# Reading the interface of a minibinder for the ribonuclease P protein

The target is the ribonuclease P protein component from Rhodococcus erythropolis: MLPEPSRLRRHADFSVAVRRGRRMGRRDLVVHAFDREQVEALVVTNHGPRFGLIVSKAVGPAVIRHRVARRLRHICADFVGQVSPETDVVIRALPGAATASSAELAKQLRGGLTKMNLLVSVSEEP

The starting design is a minibinder of 78 residues: VEMEVFDVFREEQDELLLFGIFRAKNGRPYNFALIVSPNDPEPDVHVHDGPATEEERAEMRRAYEENRERYEELLRRQ

Co-folded model of the target and the binder:
């Protein structure tokens, strides 16, 4: 379960992450990540990363979309302590997510965050 | 029932993402995304902060259809 402080909910925060964030495409996911510290006005009292999910009809029927969203929320919850603070992450599920395992989705998210140098254990290295 | 779209993006697969606020009749605001695919005339309603009724979702879809020109203008301002 993704805790409330780690959820993106405001339309403006989704917009900023998509418009101004870094974009990393994976096989079944697109990952947008925005460092809130780049804009002092966006640095808020909520410390830690926040995650937002977008699962369109291209993924499948409503039952499938709800299942994919649930899996992604659990995966994101596992990453809360591992992602750089003050980071907003928007994850868009692609059609292949409907048949991907949770392990495959988690690997793809980790791969994207690693490439963007957003994992805290990786941030100790240049 | 009021729906306001603040931003519109063109994403992969020619889908449009629209972000905004929908205010229900009881005054409660919902932060939402609409996802519009080129092959499906019915917008996909995605409410971020709680479930919306089917009536409210239908109203959001109708508001999208009635305001398409405005949303195209928002795309141009980006």
């Amino acid at each position: 379960m993704l805790p409330e402080p780690s959820r993106l909910r405001r339309h403006a925060d989704f917009s900023v992450a998509v418009r101004r964030g870094r974009r990393m495409g994976r096989r079944d996911l697109v990952v947008h990540a925005f460092d809130r510290e780049q804009v002092e006005a966006l640095v808020v009292t909520n410390h830690g990363p926040r995650f937002g999910l977008i699962v369109s009809k291209a993924v499948g029927p409503a039952v499938i979309r709800h299942r994919v969203a649930r899996r992604l929320r659990h995966i994101c919850a596992d990453f809360v302590g591992q992602v750089s603070p003050e980071t907003d992450v928007v994850i868009r599920a692609l059609p292949g997510a409907a048949t991907a395992s949770s392990a495959e989705l988690a690997k793809q998210l980790r791969g994207g965050l690693t490439k963007m140098n957003l994992l805290v254990s990786v941030s100790e290295e240049p | 029932v009021e729906m306001e779209v603040f931003d519109v993006f063109r994403e992969e697969q020619d889908e449009l993402l629209l972000f905004g606020i929908f205010r229900a009749k009881n005054g409660r605001p919902y932060n939402f995304a609409l996802i519009v695919s080129p092959n499906d005339p019915e917008p996909d309603v995605h409410v971020h902060d709680g479930p919306a009724t089917e009536e409210e979702r239908a109203e959001m879809r109708r508001a999208y259809e009635e305001n398409r020109e405005r949303y195209e203008e928002l795309l141009r301002r980006q």

The site on the target includes a helix bearing H11, F14, S15, V18 and R19, and a neighboring strand bearing I54 and V55. Basic residues surround this partly nonpolar surface, among them R9, R10, R23, K57 and R92. The binder meets it with four strands and their loops.

All structures and binding outcomes here are computer predictions, not measurements. Each design is compared with the parent sequence, meaning the best one so far.

## The loops flanking strand 4

We begin with two binder mutations, E to R at position 42 and H to L at position 48. E42 makes a salt bridge and a backbone hydrogen bond with target K57, while H48 rests against target R9 and F14. This variant is predicted to bind more avidly than the starting sequence, and both mutations are carried forward. R42 keeps the backbone bond but loses the salt bridge, and L48 touches the same partners as the histidine. Leucine may suit the ring of target F14 better, though this pairing cannot separate the two effects.

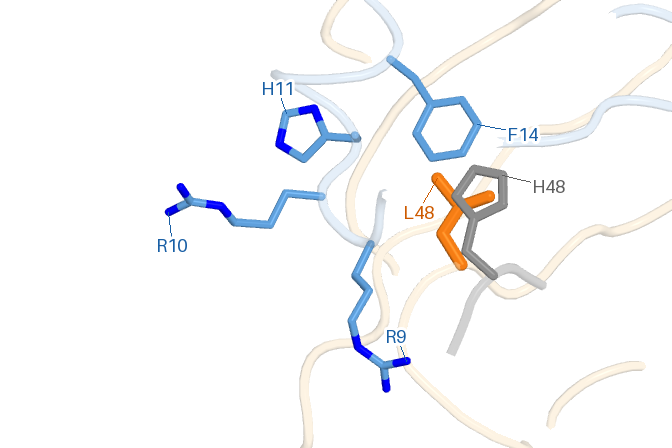
H to L at position 48 is shown near target R9, R10, H11 and F14, with the old side chain gray, the new one orange and the target residues blue. Each close-up shows one of several predicted models, with close polar atoms joined by dashes; the text follows the consensus of the predictions, so the two can differ.

Next comes L to M at position 48, replacing the leucine against target R9 and F14. Set against the parent sequence, this variant is a weaker binder in the prediction, so leucine stays. Methionine keeps both partners and adds target H11, while binder E12 and Q13 lose contacts elsewhere. Its longer, more flexible chain may fit less well than a compact, branched one.

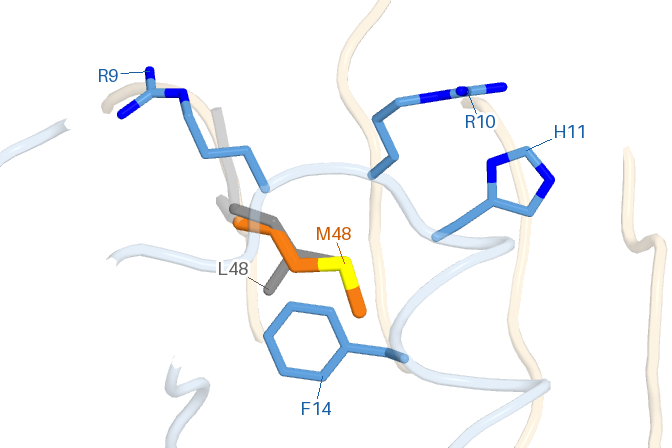
L to M at position 48 is shown with target R9, R10, H11 and F14.

## Strands 1 and 2

On strand 1, F to S at position 6 removes a ring that lies against target H11. The mutation is predicted to leave binding about unchanged and is not kept. Serine forms hydrogen bonds with target H11 and S15, which may make up for the ring, or the ring may simply contribute little.

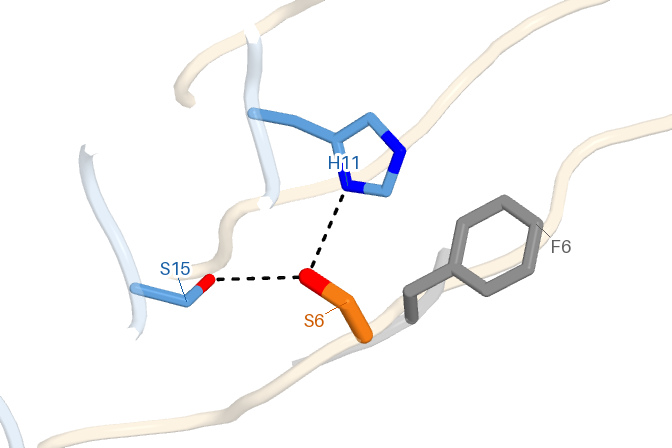
F to S at position 6 is shown with target H11 and S15.

On strand 2, L to T at position 17 alters a side chain that touches target I54. Once this mutation is made, the modelled interaction is severely undermined, and L17 is retained. No reliable bound arrangement emerges, so there are no new contacts to read. Threonine is shorter and more polar, and probably cannot cover the nonpolar isoleucine as leucine does.

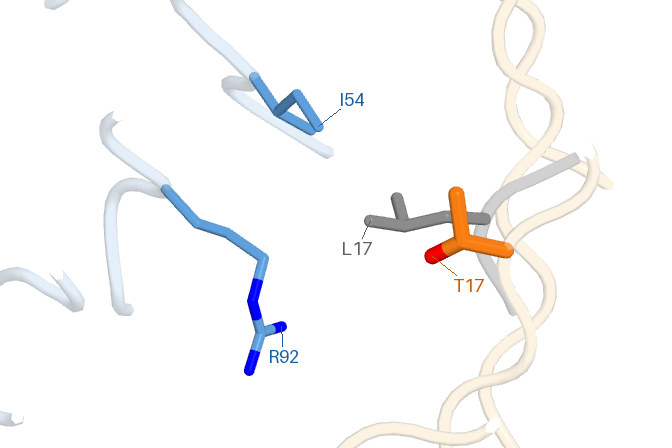
L to T at position 17 is shown with target I54 and R92.

F to D at position 9 replaces a ring lying across target S15, V18 and R19. According to the prediction, this makes the binder far worse at holding the target, and the design is set aside. The binder cannot be placed with confidence. Aspartate could in principle pair with target R19, but that apparently does not replace a broad nonpolar contact.

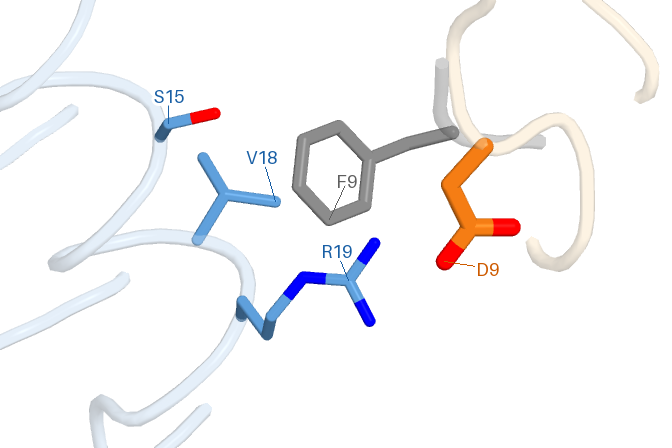
F to D at position 9 is shown with target S15, V18 and R19, with the variant laid onto the parent's pose.

F to Y at position 9 adds a hydroxyl to that same ring over target S15, V18 and R19. Versus the parent sequence, this variant is expected to be the weaker binder, so F9 remains. Tyrosine still meets V18 and R19 but leaves S15, and binder E12 and Q13 lose contacts. The hydroxyl may be awkward to accommodate against the helix.

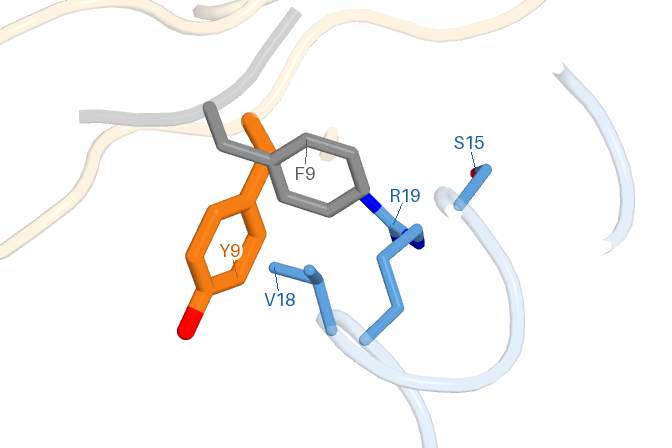
F to Y at position 9 is shown with target S15, V18 and R19.

E to D at position 11 shortens an acid that hydrogen bonds to target H32 and leans on target R92. This variant is predicted to bind far more avidly, and it becomes the parent sequence. D11 forms a salt bridge with R92, suggesting that the shorter chain positions its charge better. Hydrogen bonds also appear from the backbone of binder V8 to target R19, and from binder D44 to the backbone of target K57. Both occur in less favored designs too, so they cannot alone explain the gain.

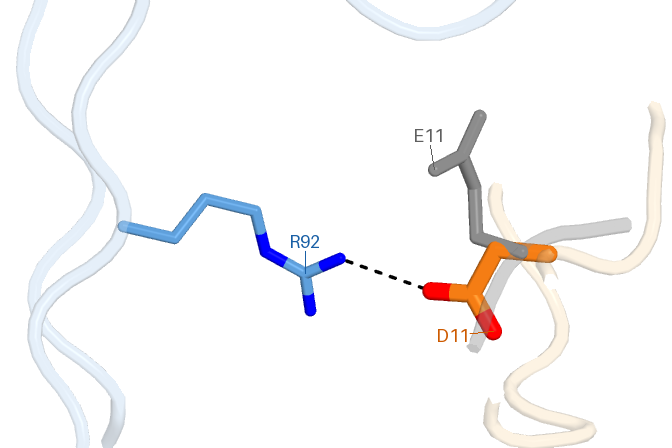
E to D at position 11 is shown with target R92, with the old binder laid onto the new pose.

F to N at position 19 exchanges a ring seated among target F14, S15 and V18 for a small amide. Set against the parent sequence, the variant is computed to be a much weaker binder and is dropped. It yields no dependable complex. Asparagine probably lacks both the size and the nonpolar surface to fill this space beside the helix.

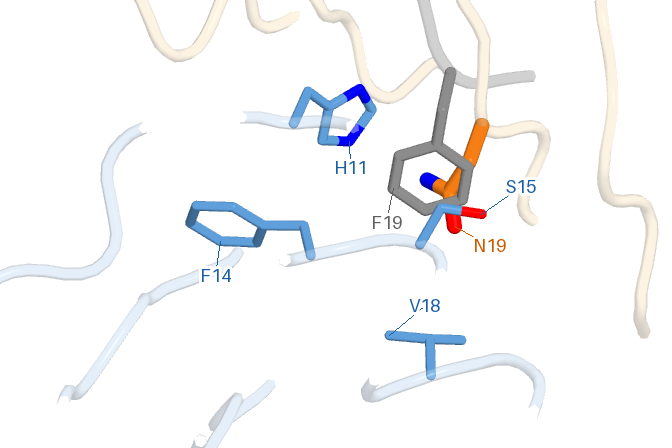
F to N at position 19 is shown with target H11, F14, S15 and V18.

## Strand 4 and the binder's loops

One design combines H to E at position 46 with L to H at position 48. In the current parent, H46 touches target I54, and L48 touches target H11 and F14. The pair is predicted to weaken binding greatly, and neither mutation is kept. E46 stays on I54 and hydrogen bonds to the backbone of target V55, while H48 meets target R9 and F14. Both mutations add polarity beside nonpolar residues, so either could be responsible.

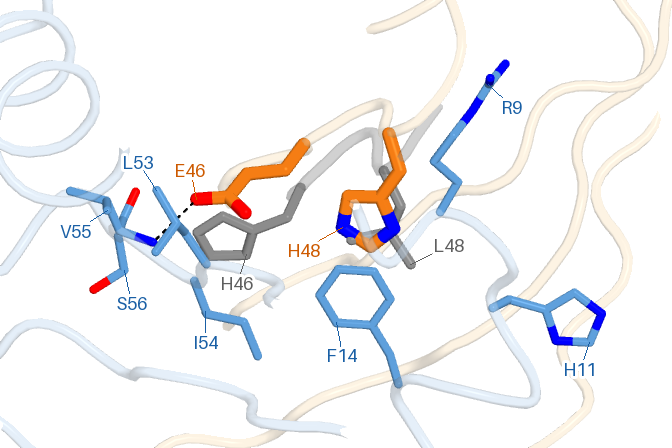
L to H at position 48 and H to E at position 46 are shown with target residues including R9, H11, F14, I54 and V55.

Another pairs Q to D at position 13 with H to E at position 46. Q13 only grazes target R23, and H46 lies on target I54. With these mutations, the predicted interaction is badly undermined, and the parent sequence stands. D13 gains a salt bridge with R23, and E46 still touches I54. Placing a charge against isoleucine may be costly, but the glutamate is not tested alone.

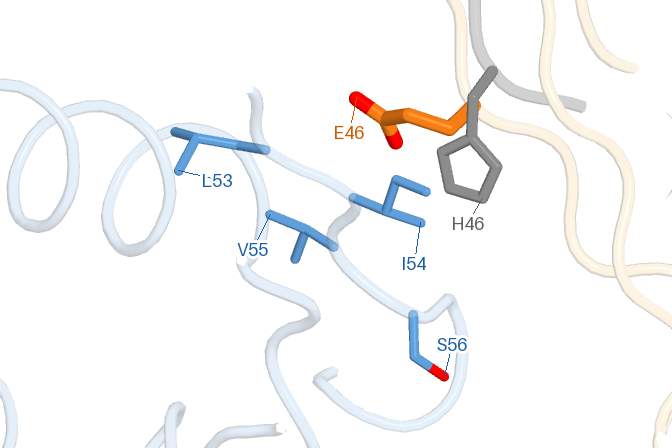
H to E at position 46 is shown with target L53, I54, V55 and S56.

## Along the target helix and toward R92

F to E at position 6 puts an acid in place of the ring beside target H11. According to the prediction, the binder is no better or worse at holding the target, so the parent sequence is unchanged. Glutamate also lies against H11. As with serine, the result suggests that this contact needs no aromatic ring.

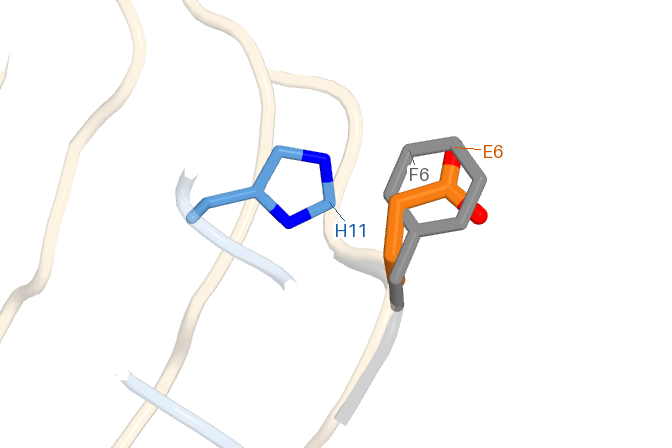
F to E at position 6 is shown with target H11.

Now consider F to Y at position 9 together with E to A at position 15. F9 contacts target V18 and R19, and E15 forms a salt bridge with target R92. Versus the parent sequence, this variant is computed to be the weaker binder by far, and it is not adopted. Tyrosine keeps both contacts, but alanine hardly reaches R92. Tyrosine alone carries a smaller penalty in an earlier parent, so the missing salt bridge plausibly adds to the loss.

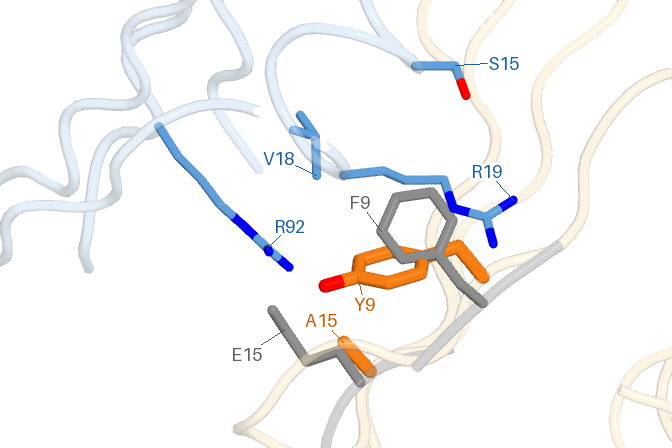
F to Y at position 9 and E to A at position 15 are shown with target S15, V18, R19 and R92.

F to H at position 19 comes with P to W at position 43. F19 sits against target F14, S15 and V18, whereas P43 just brushes target K57. This variant is predicted to bind far less avidly than the parent sequence and is discarded. Its placement on the target is uncertain. Histidine may be too polar here, as asparagine seems to be, but replacing proline could also disturb the loop.

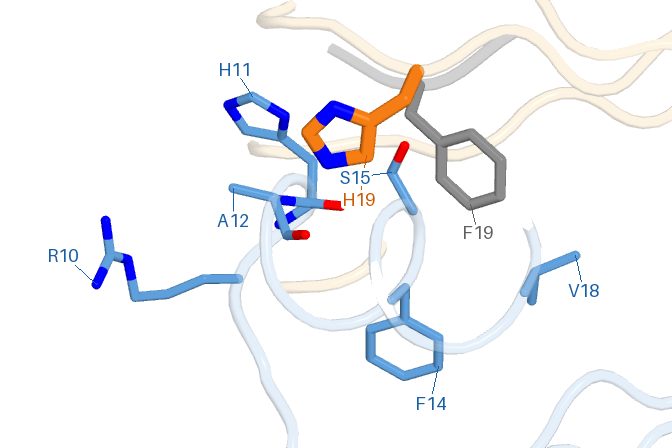
F to H at position 19 is shown with target residues including F14, S15 and V18, with the variant laid onto the parent's pose.

## Beside target K57

D to W at position 44 replaces a residue that touches target K57 and hydrogen bonds to its backbone. Set against the parent sequence, the variant is expected to be a much weaker binder, so D44 stays. Tryptophan spreads over target V55, S56, K57 and R65, but the hydrogen bond is gone. Binder H46 also leaves target I54, and binder V8 loses its bond to target R19. The bulky ring may shift the binder, gaining local contact at the expense of overall fit.

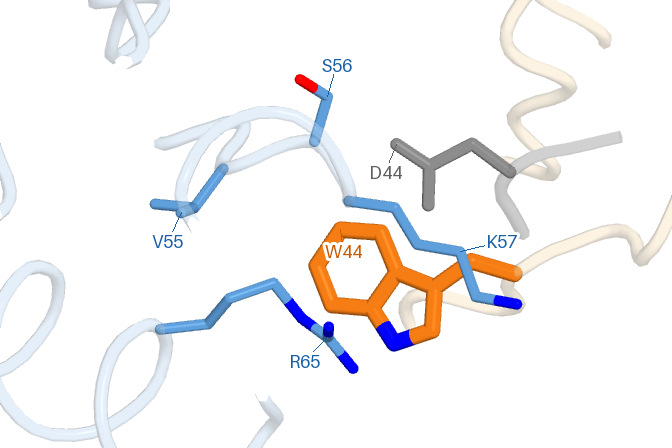
D to W at position 44 is shown with target V55, S56, K57 and R65.

## Around target H11 and F14

L to H at position 48, this time alone, changes the residue against target H11 and F14. It is predicted to weaken binding sharply, and leucine is retained. Histidine keeps F14 and trades H11 for target R9, with no contact changes elsewhere. This isolates the value of leucine, probably as a nonpolar partner for F14. It also means that histidine here could account for the earlier loss when paired with E46.

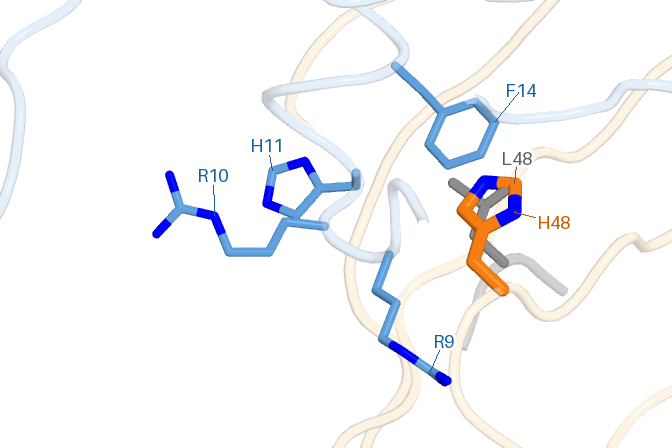
L to H at position 48 is shown with target R9, R10, H11 and F14.

F to K at position 6 swaps the ring on target H11 for a long, basic side chain. Once it is made, the modelled interaction is strengthened, and this design becomes the parent sequence. Lysine touches H11 as well, and no other contacts change. The contacts do not explain its advantage over phenylalanine, serine or glutamate.

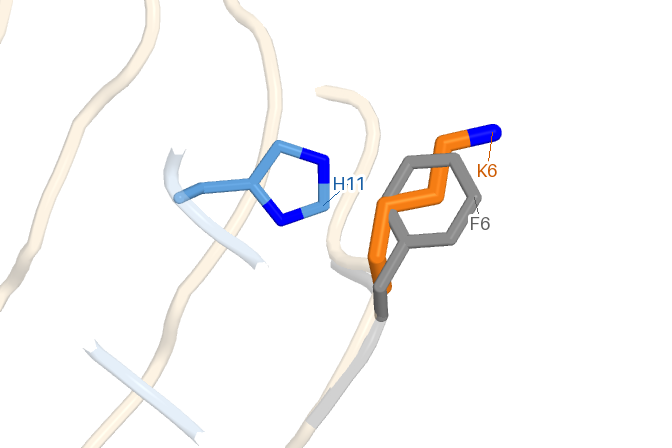
F to K at position 6 is shown with target H11.

K to R at position 6 is combined with L to D at position 48. Both old residues touch target H11, and L48 also touches target F14. According to the prediction, the binder becomes far worse at holding the target, and neither mutation is carried forward. No trustworthy bound structure results. Aspartate is the likelier cause, given the tolerance of position 6 and the sensitivity of position 48, but the two are not separated.

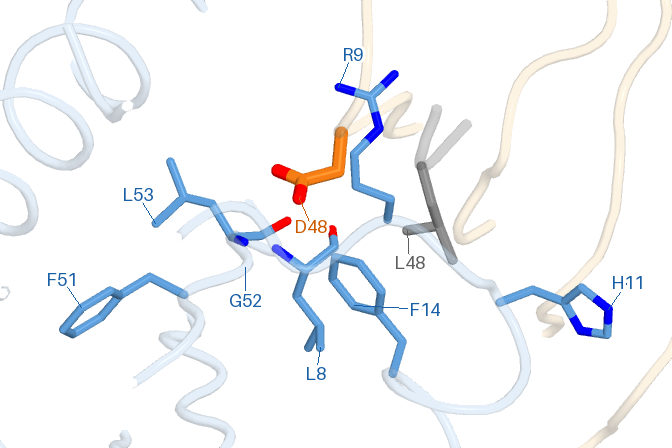
L to D at position 48 is shown with target residues including L8, R9, H11, F14 and L53.

G to Y at position 20 accompanies I to H at position 21. G20 scarcely reaches target H11, while I21 rests against it. Versus the parent sequence, this variant is expected to be a much weaker binder, and it is set aside. The prediction settles on no convincing complex. Tyrosine may crowd the space around glycine, or histidine may spoil the packing that isoleucine provides.

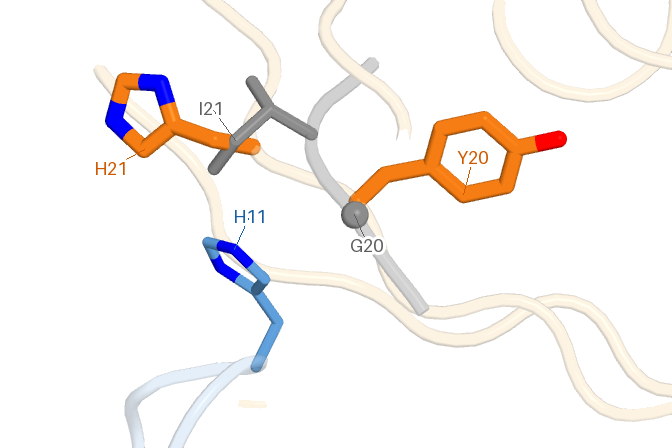
I to H at position 21 and G to Y at position 20 are shown with target H11.

## The whole interface

The best design of the series is: VEMEVKDVFRDEQDELLLFGIFRAKNGRPYNFALIVSPNDPRPDVHVLDGPATEEERAEMRRAYEENRERYEELLRRQ

It carries F to K at position 6, E to D at position 11, E to R at position 42 and H to L at position 48. It is predicted to bind far better than the starting design, and its interface is modelled with confidence.

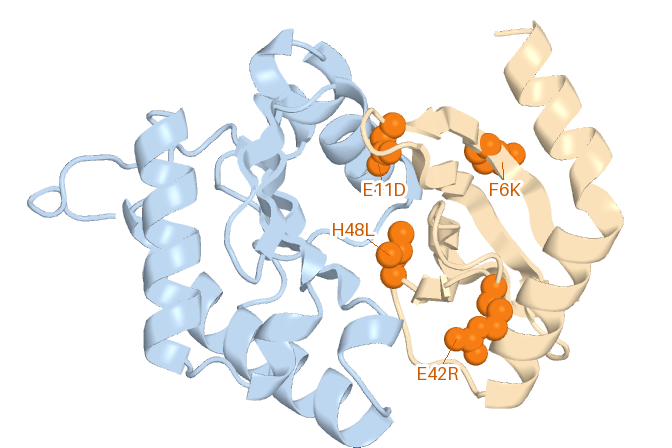
The final complex is shown with the target pale blue, the binder pale orange and the side chains that differ from the start as orange spheres.

The predictions favor a nonpolar center on the binder: phenylalanines at positions 9 and 19 against the target helix, leucine at 48 against target F14, and leucine at 17 near target I54. Around that center they favor well-placed acids, with aspartate at 11 and probably glutamate at 15 near target R92, and aspartate at 44 by the backbone of target K57. Position 6 accepts varied side chains, with lysine preferred, while the separate value of R42 is unknown.

The predictions argue against polar substitutions in the center, a bulky ring at 44, and even mild changes such as tyrosine at 9 or methionine at 48. Keeping binder G20, I21 and H46 is prudent, although that evidence comes only from paired mutations. Despite the target's many basic residues, added negative charge is not favored in itself: an acid appears to help where it reaches a partner and leaves the nonpolar packing intact.